Nanobody variants against ribosomal protein bS16c

The starting design was a nanobody that set all three CDR loops against the small ribosomal subunit protein bS16c of Cyanophora paradoxa. All structures and changes in binding described here were predicted, not measured.

Target: MVKLRLKRYGRKGQVTYRIVAMNNLSRRDGKAIEELGFYNPRTNESSLNIANIKRRIEQGAQPTNTVRYILAKANIL

Starting design: AVQLQASGGGFVQPGGSLRLSCAASGFTDGIIISGWFRQAPGKEREFVSSIFNILGIINYADSVKGRFTISRDNSKNTVYLQMNSLRAEDTATYYCAKDFITPDGRPYMYWGQGTQVTVSS

The predicted pose of the binder on its target:
Amino acid sequence: MVKLRLKRYGRKGQVTYRIVAMNNLSRRDGKAIEELGFYNPRTNESSLNIANIKRRIEQGAQPTNTVRYILAKANIL
Amino acid sequence: AVQLQASGGGFVQPGGSLRLSCAASGFTDGIIISGWFRQAPGKEREFVSSIFNILGIINYADSVKGRFTISRDNSKNTVYLQMNSLRAEDTATYYCAKDFITPDGRPYMYWGQGTQVTVSS
Repeated sequence: MVKLRLKRYGRKGQVTYRIVAMNNLSRRDGKAIEELGFYNPRTNESSLNIANIKRRIEQGAQPTNTVRYILAKANIL
Repeated sequence: AVQLQASGGGFVQPGGSLRLSCAASGFTDGIIISGWFRQAPGKEREFVSSIFNILGIINYADSVKGRFTISRDNSKNTVYLQMNSLRAEDTATYYCAKDFITPDGRPYMYWGQGTQVTVSS
């Protein structure tokens, strides 16, 4: 099962956010299958791959509650 | 501690303009939806406008579209509401609010103290 998760990266004061697709059953690395978006709150730079987000959801990926809320507020869902 | 302060209210004639400000403290980094709400005496609090810091997604209530403009100043951690062509029905206490989104938390709404806007004929 693939999940869409919000991940926070970096140190305090240097945080960035990413939306990633992850395999719930990862065996070795636990690393993301696909990066679907990012947001840097310091620069206000953002990018969401809307087409790939929608494709993943159509293929059965399960967004976490946090990602679902973000996508709804961004008018993507 | 998170604190929000709405300011810029006042007394204005119909057709006039006001600019409200919402300054935040205690927030540094985050995914934030900033919103403006208003409440007239004897009425329920109603949504006015919001801005989502991801992609700059903006929403307005139908009653204010074309007259009000929400914006943010990234450098000052401040959100503004420019109110033009004011009408008597815009008279209300205006509140700013922020929804702070965390990876593992639920959405979390913070409210500021209100600022009074009075539009008299």

Numbering is sequential along each chain rather than by an antibody scheme. CDR2 lay against target Tyr39, Leu48 and the helix bearing Ile70, Lys73 and Ala74. CDR1 and CDR3 each reached from Tyr69, on that helix, to the target's strand residues Leu6 and Tyr17.

The first variant, G30M, replaced a CDR1 glycine that only grazed target Tyr17, Tyr39 and Pro41. It ranked about level with the start and was not kept. Met30 packed on all three, but the pose shifted and binder Ile31 left target Leu6 and Tyr17, perhaps cancelling the gain.

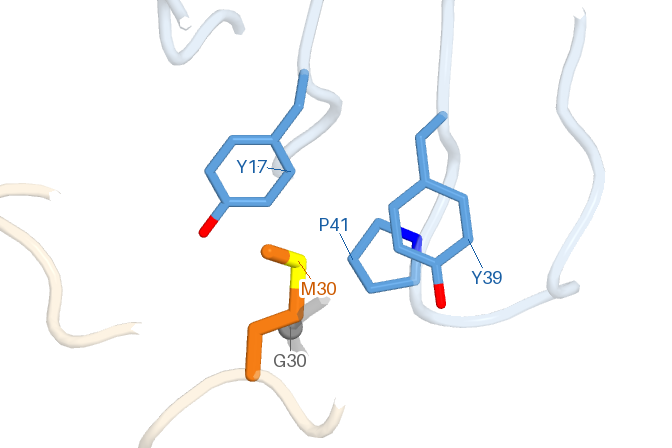
G30M beside target Tyr17, Tyr39 and Pro41, with the old side chain gray, the new one orange and target residues blue. These views use one predicted model apiece and draw its polar contacts as dashes; the description keeps to bonds found in a majority of the models.

In CDR3, I101L changed an isoleucine resting on target Tyr69 and Ile70. The variant was far less likely to bind, by the model. It could not be placed reliably, suggesting that this arrangement of the loops depended on isoleucine's shape.

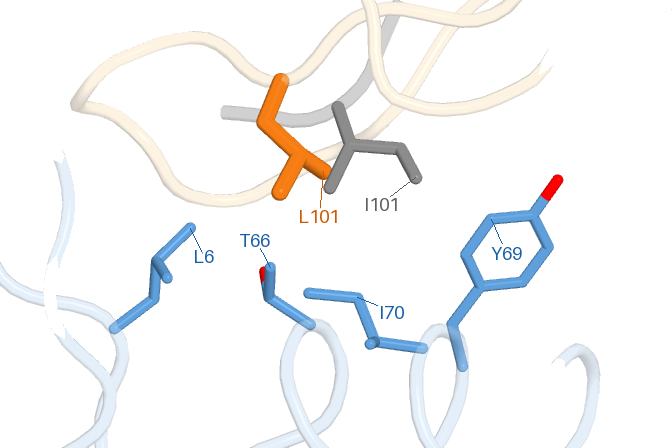
I101L with target Leu6, Thr66, Tyr69 and Ile70.

L55S altered a CDR2 leucine that lay against target Leu48 and hydrogen-bonded through its backbone to target Ser46. It was predicted to destabilize the complex greatly. The pose became uncertain, probably because a small polar serine could not replace the hydrophobic contact.

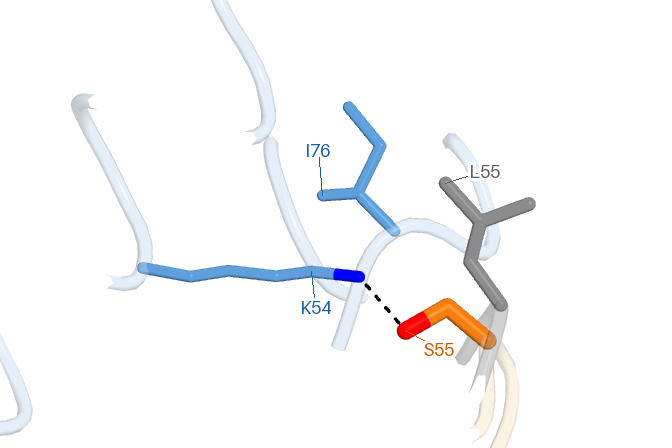
L55S, with the old binder overlaid on the new pose and target Lys54 and Ile76 drawn.

P103E put glutamate in place of a CDR3 proline touching target Leu6, Arg8 and Tyr17. This variant ranked lower. No dependable pose emerged; a charge may have been unwelcome on this partly hydrophobic patch, despite the nearby arginine.

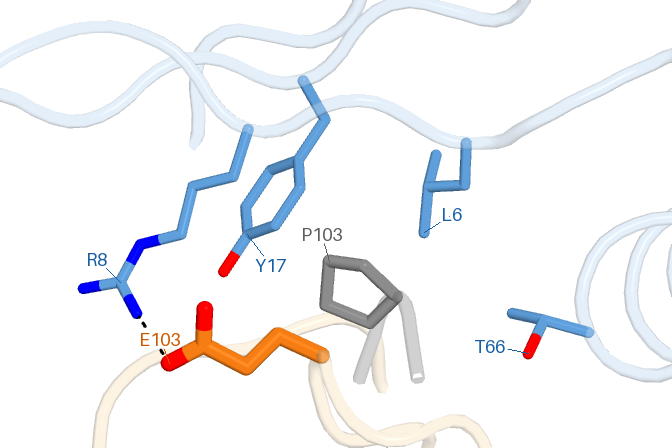
P103E with target Leu6, Arg8, Tyr17 and Thr66.

P107M replaced another CDR3 proline, which leaned on target Tyr69. By the model, it was probably less likely to bind, and the start remained the working design. Methionine touched the same tyrosine, so the contacts offered no explanation.

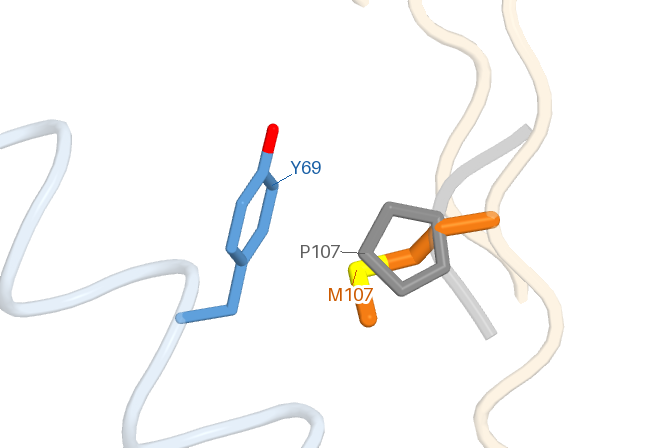
P107M beside target Tyr69.

I33Y changed a CDR1 isoleucine lying against target Tyr69 and Lys73. It ranked far higher and became the working design. Tyr33 kept only the lysine contact, but binder Ile32 now met target Tyr39 and Tyr69, while binder Ile31 traded its packing for a backbone hydrogen bond to Tyr39. The benefit plausibly came from this resettling of CDR1.

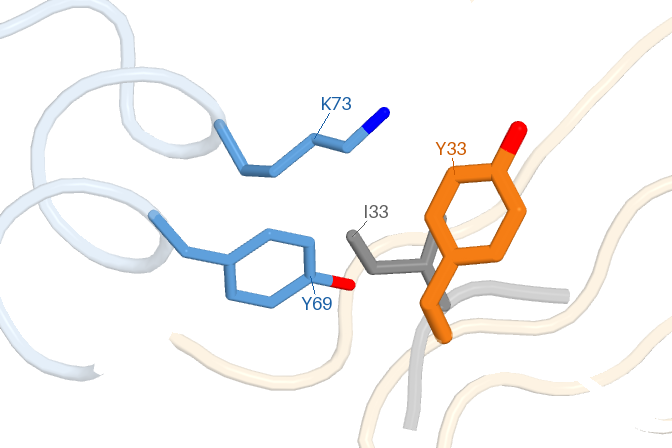
I33Y with target Tyr69 and Lys73.

P103V replaced a proline that by then packed only on target Arg8. Predicted binding was essentially unchanged, and proline stayed. Valine merely brushed the target, suggesting that side-chain packing here contributed little.

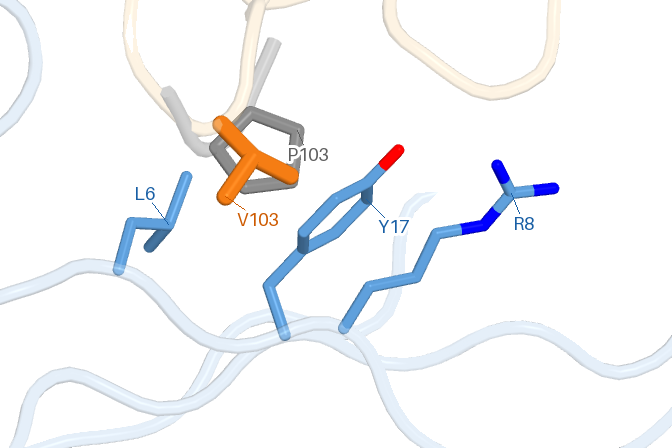
P103V with target Leu6, Arg8 and Tyr17.

I31L altered the CDR1 residue whose backbone bonded to target Tyr39. The mutation was predicted to destabilize the complex severely. The model found no convincing pose. Isoleucine's branching next to the backbone may have held the loop in shape.

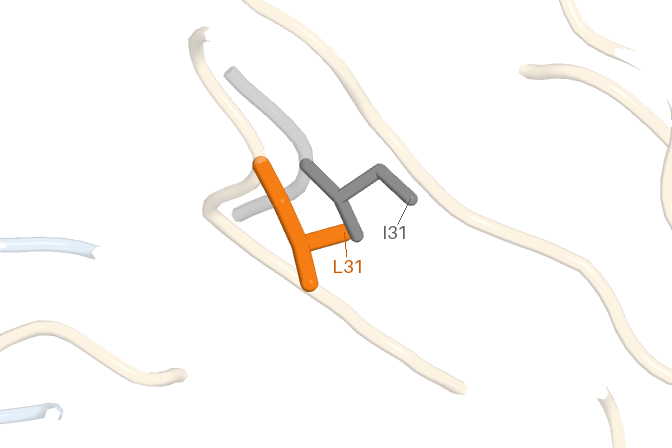
I31L, with no target residue near enough to be drawn.

G30P put proline at the CDR1 glycine, then in faint contact with target Tyr17. The variant was more likely to bind, by the model, and was carried forward. Pro30 packed on target Pro41, although some contacts disappeared, including the backbone bond from binder Ile31. Proline may have stiffened the loop in a way methionine could not.

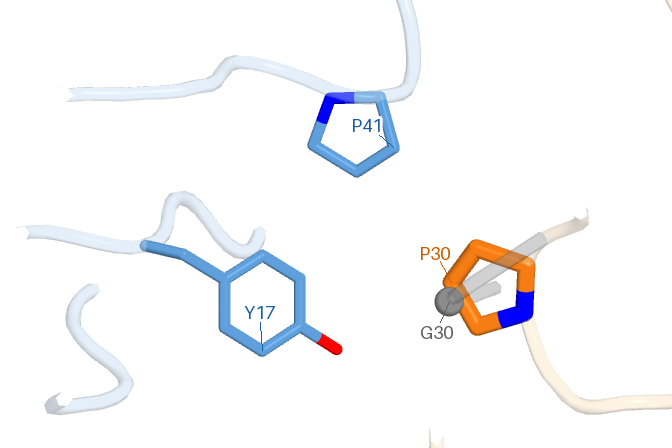
G30P beside target Tyr17 and Pro41.

G105L added a side chain to a CDR3 glycine whose backbone hydrogen-bonded to target Thr66. It was predicted to stabilize the complex and joined the working design. Leu105 kept that bond and reached target Leu6, Lys7, Arg8 and Tyr17, likely burying strand surface that glycine could not cover.

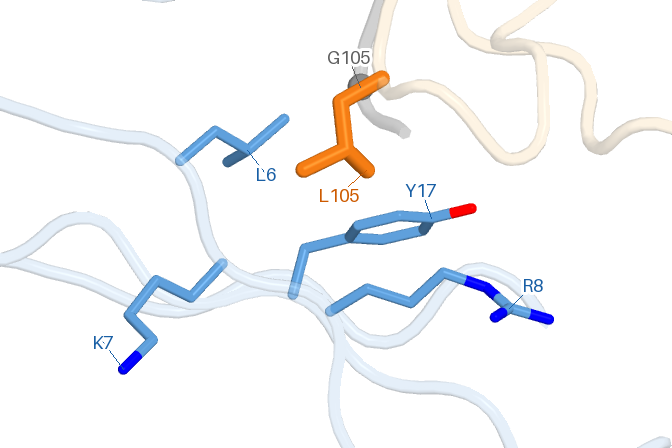
G105L with target Leu6, Lys7, Arg8 and Tyr17.

I101L was tried again, with the isoleucine now resting on target Tyr17. The ranking hardly moved, and the mutation was not kept. Leucine made the same contact. Away from the target helix, the position seemed more tolerant of a change in shape.

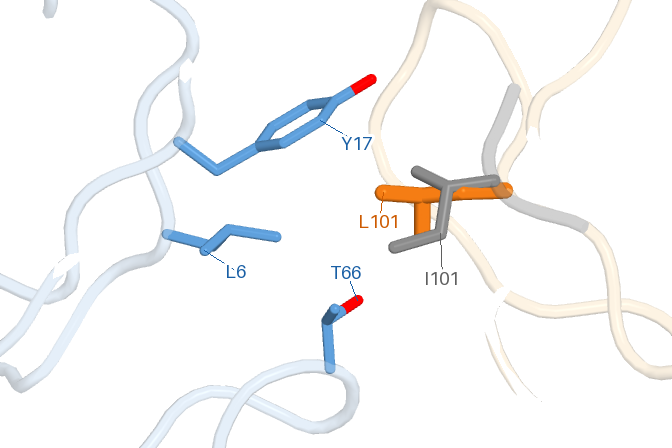
I101L with target Leu6, Tyr17 and Thr66.

I32L and P103G were made together, where the isoleucine touched target Tyr69 and the proline skimmed target Arg8. The pair probably ranked lower and was set aside. Leu32 switched to target Tyr39 and the Gly103 backbone bonded to Arg8, but binder Asn53 lost its hydrogen bonds to target Tyr39 and Asn44. Glycine may have loosened CDR3, though neither mutation was tested alone.

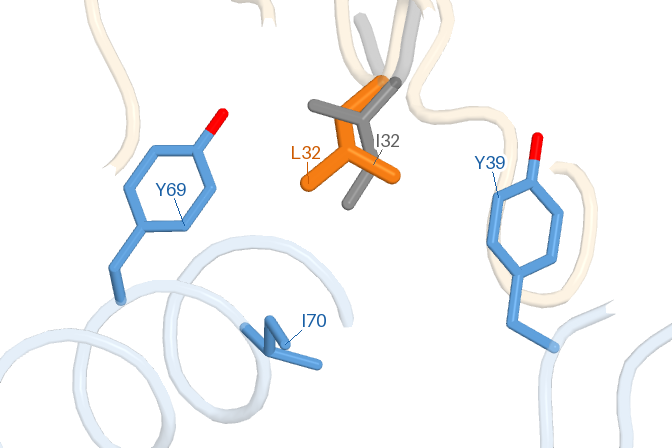
I32L with target Tyr39, Tyr69 and Ile70.

Another variant combined P30S, at the proline against target Tyr17 and Pro41, with I57Y, at a CDR2 isoleucine against target Ala74. It was less likely to bind, by the model. Ser30 kept both contacts and hydrogen-bonded to Tyr17, while Tyr57 packed on and bonded to target Asn75. The new bonds may not have repaid lost rigidity or hydrophobic contact, but the two effects could not be separated.

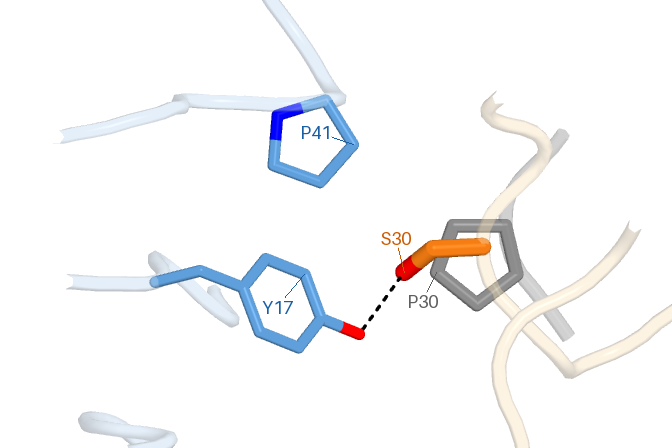
P30S beside target Tyr17 and Pro41.

I32L was then paired with I101L, changing isoleucines that touched target Tyr69 and Tyr17, respectively. This variant ranked higher and became the working design. Leu32 spanned target Tyr39 and Tyr69, and Leu101 covered target Leu6 and Tyr17. Broader hydrophobic packing apparently outweighed the loss of binder Asn53's hydrogen bonds. Since I101L alone had been neutral, the gain could have come from I32L or from the combination.

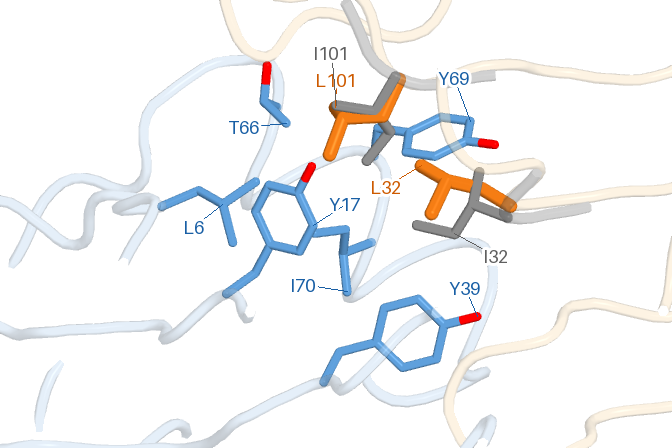
I32L and I101L with target Leu6, Tyr17, Tyr39, Thr66, Tyr69 and Ile70.

Y33Q replaced the tyrosine lying along target Lys73. It made no clear difference to predicted binding, so tyrosine stayed. Gln33 packed on the same lysine, and hydrogen bonds from binder Ile31 and Asn53 returned. A ring thus seemed unnecessary; the earlier gain may have come from removing isoleucine or from having a longer, polar-tipped side chain.

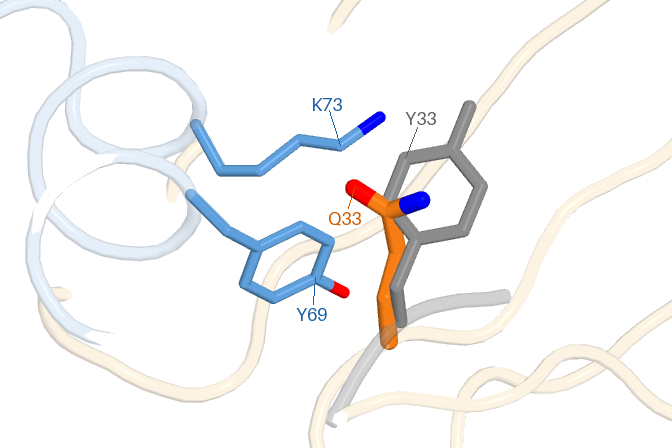
Y33Q with target Tyr69 and Lys73.

L105G removed the side chain covering target Leu6, Lys7, Arg8 and Tyr17. The reversal was predicted to destabilize the complex and was dropped. Glycine retained only the backbone bond to target Thr66, supporting the idea that leucine's packing mattered.

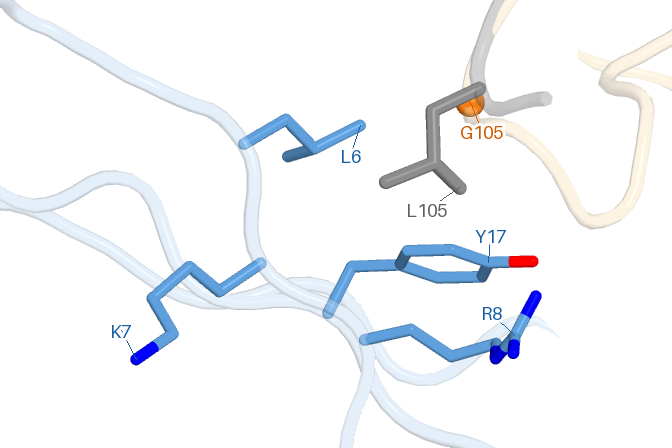
L105G with target Leu6, Lys7, Arg8 and Tyr17.

P107V changed a proline that now touched target Thr66 and Tyr69. It ranked alongside the working design and was not adopted. Valine held only the Tyr69 contact. A compact side chain may have suited this spot better than the longer methionine, though the two were tried in different backgrounds.

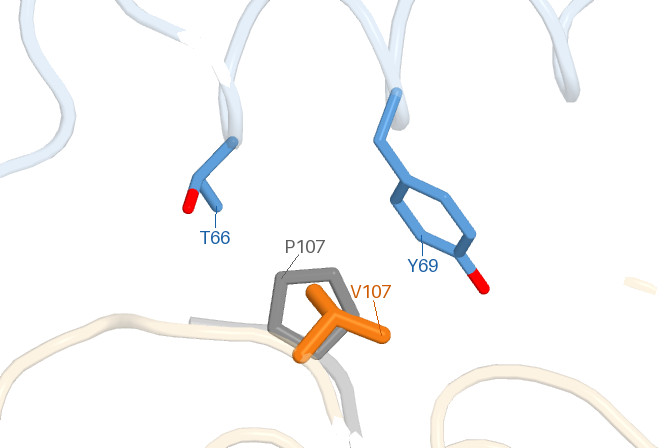
P107V with target Thr66 and Tyr69.

The best design overall carried G30P, I32L, I33Y, I101L and G105L. It ranked far higher than the start, and its interface was predicted with confidence.

Final design: AVQLQASGGGFVQPGGSLRLSCAASGFTDPILYSGWFRQAPGKEREFVSSIFNILGIINYADSVKGRFTISRDNSKNTVYLQMNSLRAEDTATYYCAKDFLTPDLRPYMYWGQGTQVTVSS

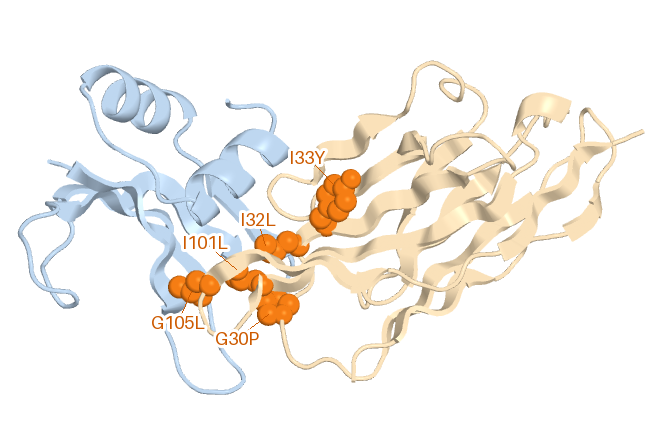
The final complex, with the target pale blue, the binder pale orange and side chains that differ from the start as orange spheres.

Against this target, the predictions favored hydrophobic cover over both the strands and the helix. Binder Leu101 and Leu105 covered the patch around target Leu6 and Tyr17, and binder Leu32 bridged target Tyr39 and Tyr69. In CDR2, Phe52, Ile54, Leu55 and Ile57 lay across target Leu48 and the helix. Hydrogen bonds ran from binder Asp99 to target Tyr69, and from the backbones of binder Leu55, Pro103 and Leu105 to target Ser46, Arg8 and Thr66, respectively.

Elsewhere on the binder, the model favored proline at 30, isoleucine at 31, tyrosine or glutamine at 33, and proline or valine at 103 and 107. It disfavored serine at 55, glutamate at 103 and glycine at 105, and extra hydrogen bonds did not by themselves raise a design's rank. Even exchanging isoleucine for leucine called for care: it was predicted to be very costly at 31, and at 101 its effect depended on the surrounding mutations.